Engineer: The target is an archaeal polymerase beta nucleotidyltransferase domain-containing protein.

Target sequence: MIKKDLMQKIGQIVGSYPEVLAAYVFGSFLEKDDFRDIDVALLLSGNPTSYQAVKLAMHIGSDLDLKLHIGRDFDVRILNNAHPEFQYEVVKTGVAVYSRSDRDRFDWEAEVISTYLDLKEMYDYYDREYLARA

Starting nanobody, numbered sequentially: EVQLQESGGGLVQAGGSLRLSCAASGRTFSINAMGWFRQAPGKEREFVAEIPVYGGTTYYADSVKGRFTISRDNAKNTVYLQMNSLKPEDTAVYYCAAFAQYRGPKIYWGQGTQVTVSS

Computed backbone of the complex, before any changes:
């Protein structure tokens, strides 16, 4: 199966879940022909707890395995309340395969970038302070 | 991958306090959201509290809001549940949980610690 066709099918499957606002493929799948796993990141509606998010990720990963049956594991991760560095990685390096609303997704991506850049400035400050004291 | 061990349970009178601890082994504690659940006899396991990986909002079940506080100490790989103003209905086995997403989503559970609140 060609990667473009696989990404389209991933988008169709994950987009069938009403909780899913957007989905991305990222990681080595995009960069290499010899990838191990297919990394999928989901943005969910509402304010899910981490418990709810992880349970849904487990279910959707199993559904992808069942429907696509491509001999690779799907590694599904939830973007809601994830570490800002991970959210930024997905926004910068991933490919959107599903979007319920392009406008809402773009607004969310802008917030991710802004949050990450603010936080990176803070982390760089504390790292300099730590190293200066060593 | 993650192993969780609860401690701090016991018998306490209504109105009393207990602090539960959950020590995590393995190297992935700091990248997981952590939580507490409880299961009373004959009932399903229920959510109590959750603390995020980073900077986010703690969550509490309505039945424990204002009485219980979840916290974490990443240097000690430990999550805590401070339980104040305990009621007999808080009697349950309390389970620590880790909500992992690195290398696939998975929920890790501890063995549980018994909390008994007498009237």
């Amino acid at each position: 199966m060609i990667k473009k066709d696989l990404m389209q099918k991933i988008g169709q499957i994950v987009g069938s879940y009403p909780e899913v606002l957007a989905a991305y493929v990222f990681g080595s799948f995009l960069e290499k022909d010899d990838f191990r796993d297919i990394d999928v990141a989901l943005l969910l509606s509402g304010n899910p707890t981490s418990y709810q998010a992880v349970k849904l990720a487990m279910h959707i990963g199993s559904d992808l395995d069942l429907k696509l049956h491509i001999g690779r594991d799907f590694d599904v991760r939830i973007l809601n309340n994830a570490h800002p560095e991970f959210q930024y990685e997905v926004v910068k390096t991933g490919v959107a395969v599903y979007s319920r609303s392009d406008r809402d997704r773009f607004d969310w991506e802008a917030e991710v970038i802004s949050t990450y850049l603010d936080l990176k400035e803070m982390y760089d400050y504390y790292d300099r302070e730590y190293l200066a004291r060593a | 991958e993650v192993q969780l061990q609860e401690s701090g349970g016991g018998l306490v009178q209504a109105g009393g306090s207990l602090r539960l601890s959950c020590a995590a082994s393995g190297r992935t504690f700091s990248i997981n959201a952590m939580g507490w659940f409880r299961q009373a006899p004959g009932k399903e396991r229920e959510f109590v509290a959750e603390i995020p990986v980073y900077g986010g909002t703690t969550y509490y079940a309505d039945s424990v809001k204002g009485r219980f506080t979840i916290s974490r100490d990443n240097a000690k790989n430990t999550v805590y549940l401070q339980m104040n103003s305990l009621k007999p209905e808080d009697t349950a086995v309390y389970y620590c949980a880790a909500f992992a997403q690195y290398r696939g989503p998975k929920i890790y559970w501890g063995q549980g610690t018994q909390v008994t609140v007498s009237s």

Analyst: Every structure and binding outcome here is computed rather than measured.

Engineer: Is Pro105→Ala, in the binder's CDR3, a predicted upgrade or downgrade?

Analyst: An upgrade. Alanine keeps proline's contacts with the target's helical Ala57 and Met58, and binder Ile107 now reaches Met58 too. Removing the rigid ring may let the loop settle. This variant becomes the reference, our best design so far.

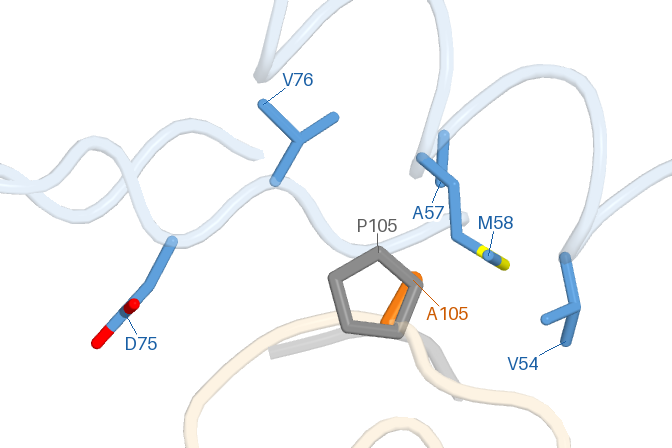
Pro105→Ala near target Ala57 and Met58, with the old side chain gray, the new one orange and target residues blue. In every panel, a dashed line is a polar contact in that particular model; the text goes by what most predictions agree on, which may be fewer bonds.

Engineer: Does Ala105→Trp give better predicted affinity than the reference?

Analyst: No, far poorer. Alanine fits against the target's Ala57 and Met58, while tryptophan yields no reliable binding arrangement. Its double ring probably needs too much room.

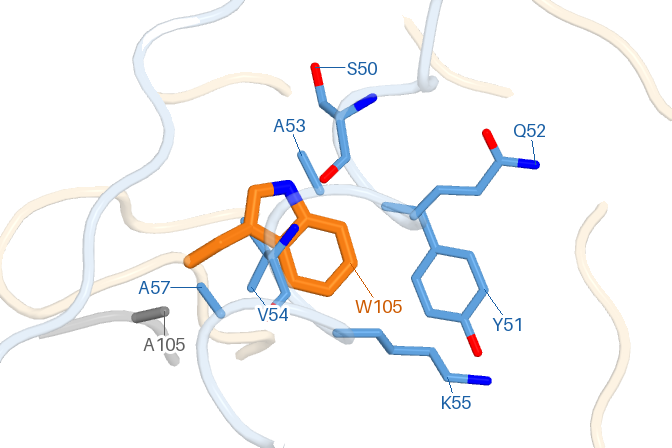
Ala105→Trp laid onto the earlier design's pose, near target Val54 and Ala57.

Engineer: With Ala105→Met, does the modelled hold change?

Analyst: Yes, it weakens greatly. Methionine keeps the target's Ala57 but trades Met58 for Val54 and Arg77. Binder Gln101 loses its packing against Val54 and Ile78, and binder Ile107 loses Met58. Even flexible bulk seems to displace its neighbors here.

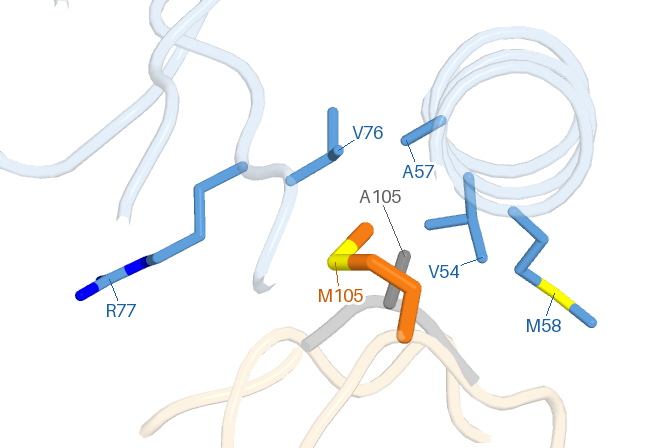
Ala105→Met near target Val54, Ala57, Met58 and Arg77.

Engineer: Is the Ile107→Gly version, also in CDR3, expected to be a better binder?

Analyst: No, a much poorer one. Isoleucine covers the target's Tyr51, Val54 and Met58, and with glycine no dependable complex emerges. That hydrophobic helix face probably needs a side chain against it.

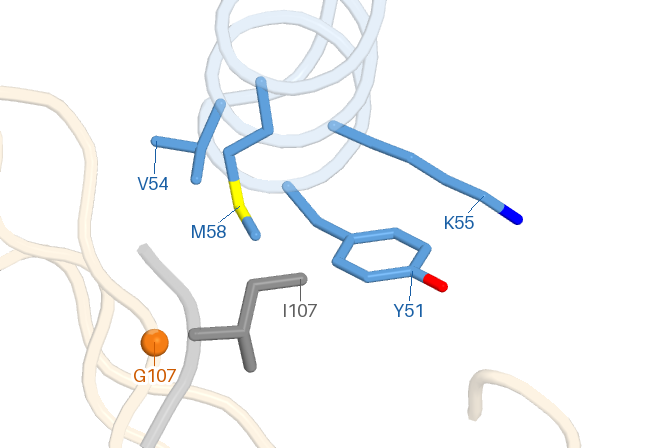
Ile107→Gly near target Tyr51, Val54 and Met58.

Engineer: How is predicted binding affected by Phe99→Leu in CDR3?

Analyst: It isn't, really. Leucine keeps the target's Ser50 and Tyr51 but gives up Val54, which binder Ala105 picks up. An aromatic ring appears unnecessary. The reference keeps phenylalanine.

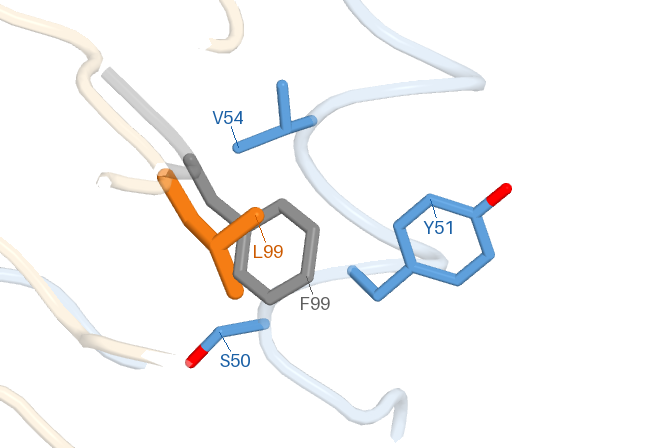
Phe99→Leu near target Ser50, Tyr51 and Val54.

Engineer: Is Gln101→Met, in the same loop, a predicted upgrade or downgrade?

Analyst: Neither; a sideways move. Methionine loses the hydrogen bonds to the target's Arg77 and Ile78, but still rests against both and Val54, and adds Ala57. Extra nonpolar contact may offset the lost bonds. Glutamine stays.

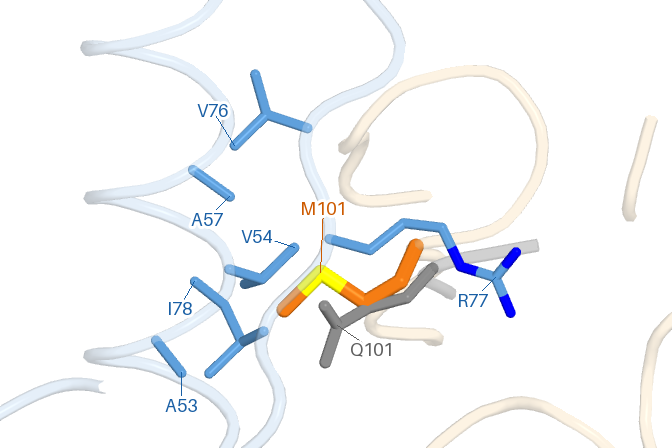
Gln101→Met near target Val54, Ala57, Arg77 and Ile78.

Engineer: Does combining Asn32→Asp in CDR1 with Phe99→Leu and Ile107→Met improve predicted affinity?

Analyst: Yes, and all three enter the reference. Asp32 meets the target's Ala82, where asparagine had no stable partner. Leu99 gives up target Tyr51, and Met107 trades target Met58 for Ser50.

Elsewhere, binder Phe47 and Pro52 gain target Thr49 and Asn81 respectively, and binder Tyr59 moves from Thr49 to Asn47. Binder Glu50 loses its bond to Tyr51's backbone, and binder Gln101 leaves Val54. Leucine alone made little difference, but no single substitution can take the credit.

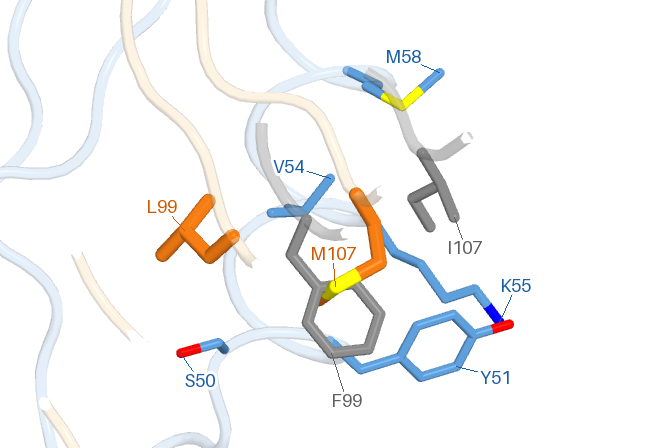
Ile107→Met and Phe99→Leu near target Ser50, Tyr51, Val54 and Met58.

Engineer: If we swap in Ala33→Ile, in CDR1, does the modelled hold differ?

Analyst: Yes, it holds on better. Alanine only grazes the target's Ser50, whereas isoleucine rests against Ser50 and Asn81. Binder Asp32 also gains a hydrogen bond to the backbone of target His83. The branched side chain plausibly fills a gap and steadies the loop. This becomes the reference.

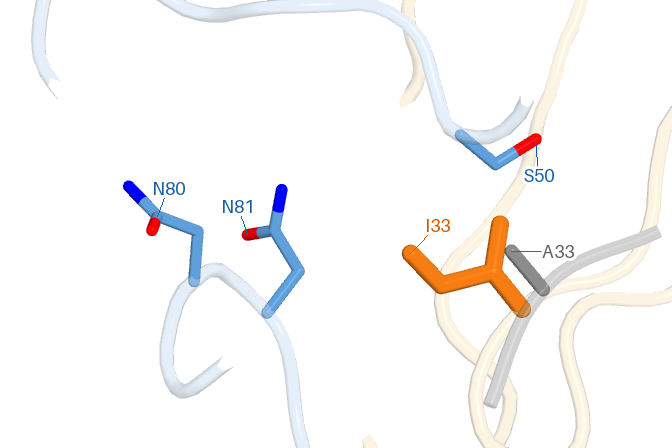
Ala33→Ile near target Ser50 and Asn81.

Engineer: Should we expect a better binder from Asp32→Thr?

Analyst: No, a far poorer one. Threonine still touches the target's Ala82 but loses the His83 backbone bond, which aspartate's carboxylate may be better placed to accept. Farther away, binder Arg103 loses its salt bridge to target Asp37, and binder Gln101 its packing against Arg77.

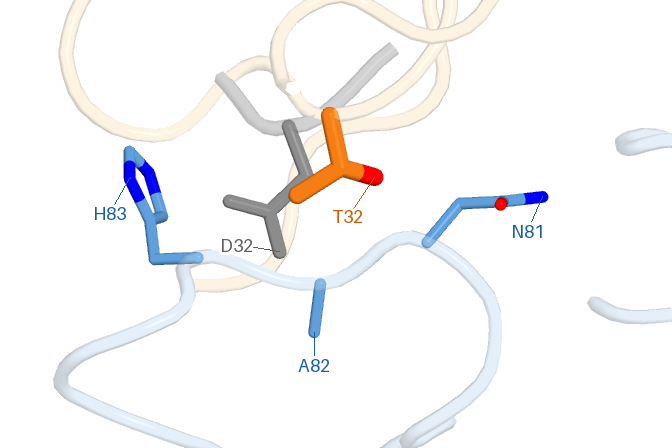
Asp32→Thr near target Ala82 and His83.

Engineer: How does Ile33→Ser affect predicted binding?

Analyst: Negatively. Serine hydrogen-bonds to the target's Ser50, but isoleucine's packing against Ser50 and Asn81 disappears, as does the bond from binder Asp32 to His83. Filling this space seems worth more than one polar contact.

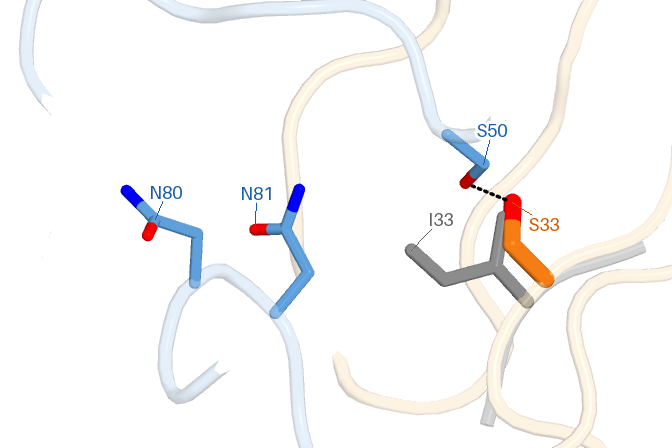
Ile33→Ser near target Ser50 and Asn81.

Engineer: Together, are Asp32→Tyr, Ile33→Leu and Ala105→Gly a predicted upgrade or downgrade?

Analyst: A large downgrade, with no convincing pose. Tyrosine removes the carboxylate beside the target's His83, and leucine changes the shape facing Ser50 and Asn81. Glycine may loosen CDR3, where Ala105 by now touches target Ile78 and shares a backbone hydrogen bond with Val76. Any of these could be responsible.

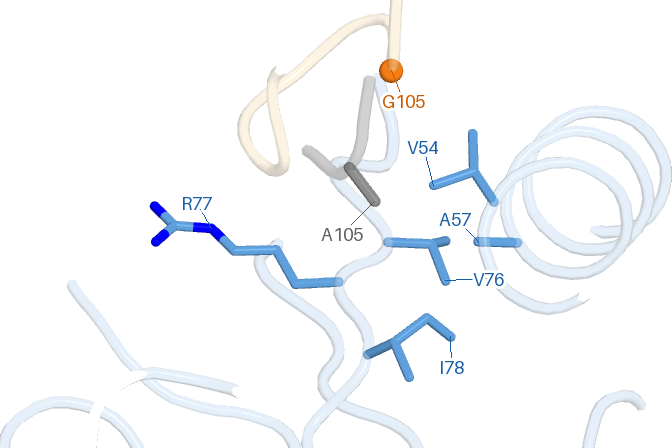
Ala105→Gly near target Val76 and Ile78.

Engineer: Do Pro52→Leu and Tyr54→Glu in CDR2, plus Arg103→Ser in CDR3, give better predicted affinity?

Analyst: No, far poorer, and the binder's placement becomes uncertain. In the reference, Pro52 meets the target's Asn81, Tyr54 lies against His83 and Pro84, and Arg103 pairs with Asp37. Two rings and a positive charge go at once, so their effects can't be separated.

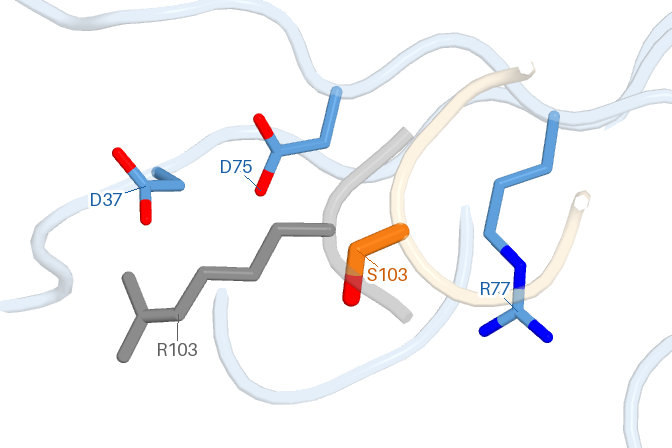
Arg103→Ser laid onto the earlier design's pose, near target Asp37, Asp75 and Arg77.

Engineer: Does Glu50→Lys, in CDR2, alter the modelled hold?

Analyst: Yes, it weakens sharply, leaving no trustworthy pose. Glutamate nestles against the target's Thr49 and Ser50, hydrogen-bonding to Ser50's side chain and backbone. Lysine reverses the charge and cannot accept those bonds, which likely explains the loss.

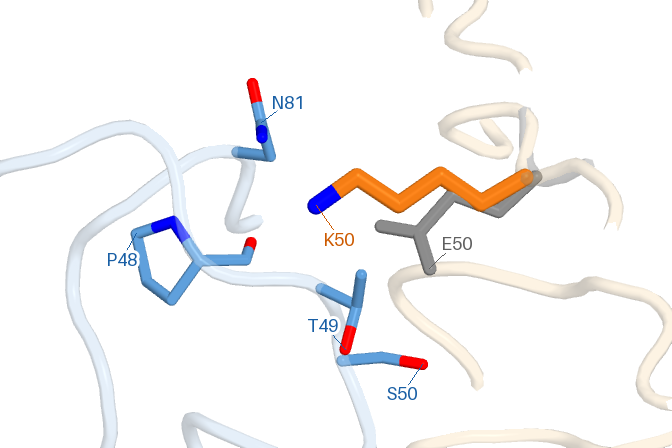
Glu50→Lys laid onto the earlier design's pose, near target Thr49 and Ser50.

Engineer: Is a version with Asp32→Asn, Ile33→Ala and Leu99→Phe predicted to be the better binder?

Analyst: No, it's poorer. These restore three starting residues. Asn32 loses the target's Ala82 and His83, Ala33 scarcely reaches Ser50, and Phe99 regains Tyr51. The pose shifts, recovering some early contacts while binder Phe47, Pro52 and Tyr59 lose their newer ones. That fits the earlier benefit of Ile33, without isolating it.

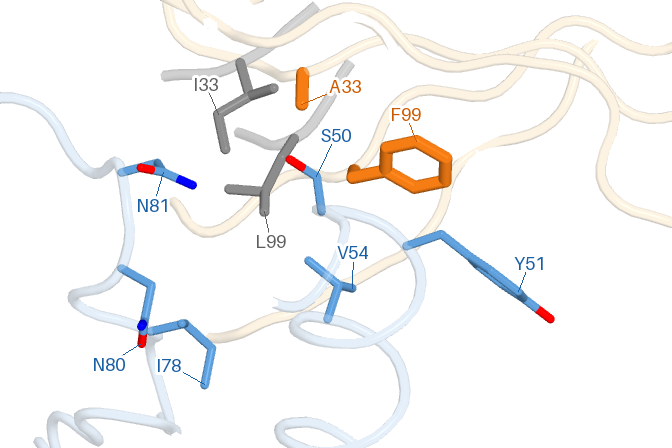
Leu99→Phe and Ile33→Ala near target Ser50, Tyr51, Val54 and Asn81.

Engineer: How is predicted binding affected by Gln101→Tyr?

Analyst: Very negatively. Glutamine lies along the target's strand, hydrogen-bonding to Arg77 and Ile78, while tyrosine gives no credible complex. Since methionine was tolerated earlier without those bonds, the bulky, rigid ring is the likelier problem.

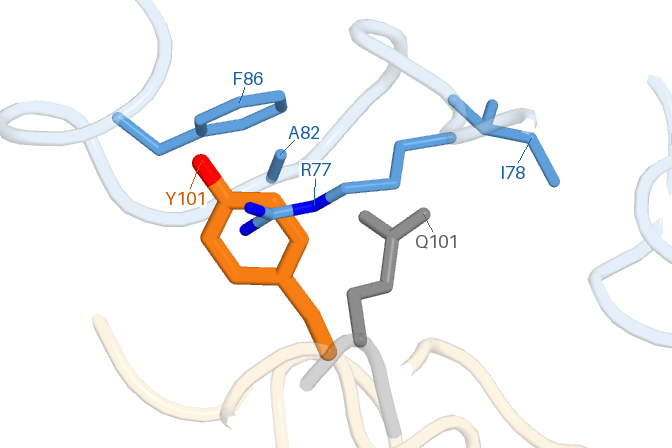
Gln101→Tyr laid onto the earlier design's pose, near target Arg77 and Ile78.

Engineer: Is Ile33→His a predicted upgrade or downgrade?

Analyst: A large downgrade. Histidine touches the same target residues, Ser50 and Asn81, so the contacts don't explain it. A flat, polar ring may simply suit the space less well.

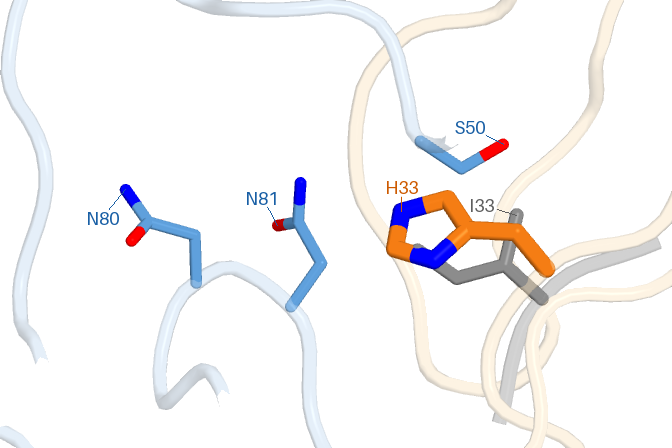
Ile33→His near target Ser50 and Asn81.

Engineer: Does Tyr59→Thr in CDR2, with Leu99→Lys and Lys106→Leu in CDR3, improve predicted affinity?

Analyst: No, it's far poorer. Thr59 loses the target's Asn47, Lys99 brings a charge against Ser50 and hydrophobic Val54, and position 106 only brushes Val54 either way. The pose shifts, breaking binder Asp32's bond to His83, Gln101's to Arg77 and Arg103's salt bridge to Asp37. Burying lysine could be costly, but this trial doesn't isolate it.

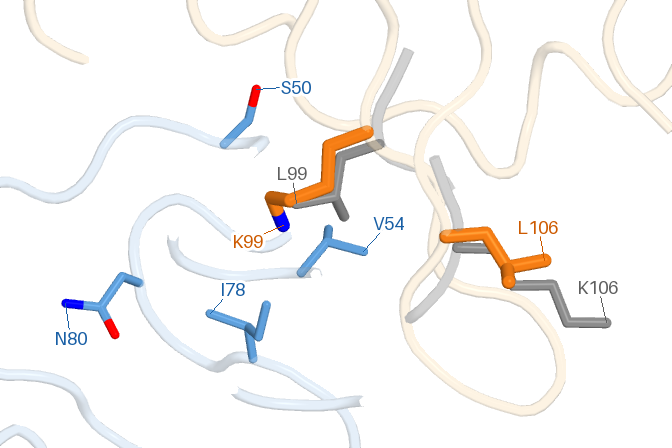
Leu99→Lys and Lys106→Leu near target Ser50 and Val54.

Engineer: Which design comes out best overall?

Analyst: The one carrying Asn32→Asp, Ala33→Ile, Phe99→Leu, Pro105→Ala and Ile107→Met. It is predicted to bind far better than the start, with a confidently modelled interface.

Final sequence: EVQLQESGGGLVQAGGSLRLSCAASGRTFSIDIMGWFRQAPGKEREFVAEIPVYGGTTYYADSVKGRFTISRDNAKNTVYLQMNSLKPEDTAVYYCAALAQYRGAKMYWGQGTQVTVSS

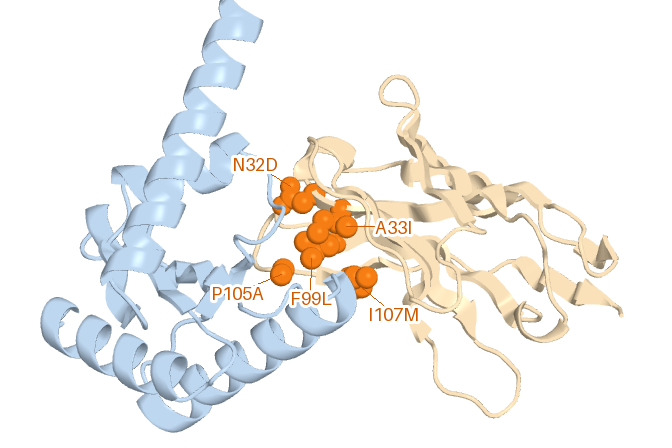
The final complex, with the target pale blue, the binder pale orange and side chains that differ from the start as orange spheres.

Engineer: What does this target want from a binder?

Analyst: The predictions favor hydrophobic cover for the target's helix at Ser50, Tyr51 and Val54. Binder Leu99 and Met107 supply it, alongside framework Phe37 and Trp109, and phenylalanine also serves at 99. Along the target's strand from Val76 to Ile78, they favor small alanine at binder position 105 and a slender, flexible side chain at 101.

At the target's loop from Asn81 to Pro84, they favor branched, nonpolar Ile33 and hydrogen-bonding Asp32. Binder Glu50 supplies hydrogen-bond acceptors for target Ser50. Binder Pro52, Tyr54, Tyr59 and the Arg103 salt bridge are worth keeping provisionally, since they were only changed in groups.

The modelled results argue against bulk at binder position 105, tyrosine at 101, glycine at 107, lysine at 50, threonine at 32, and small or polar side chains at 33.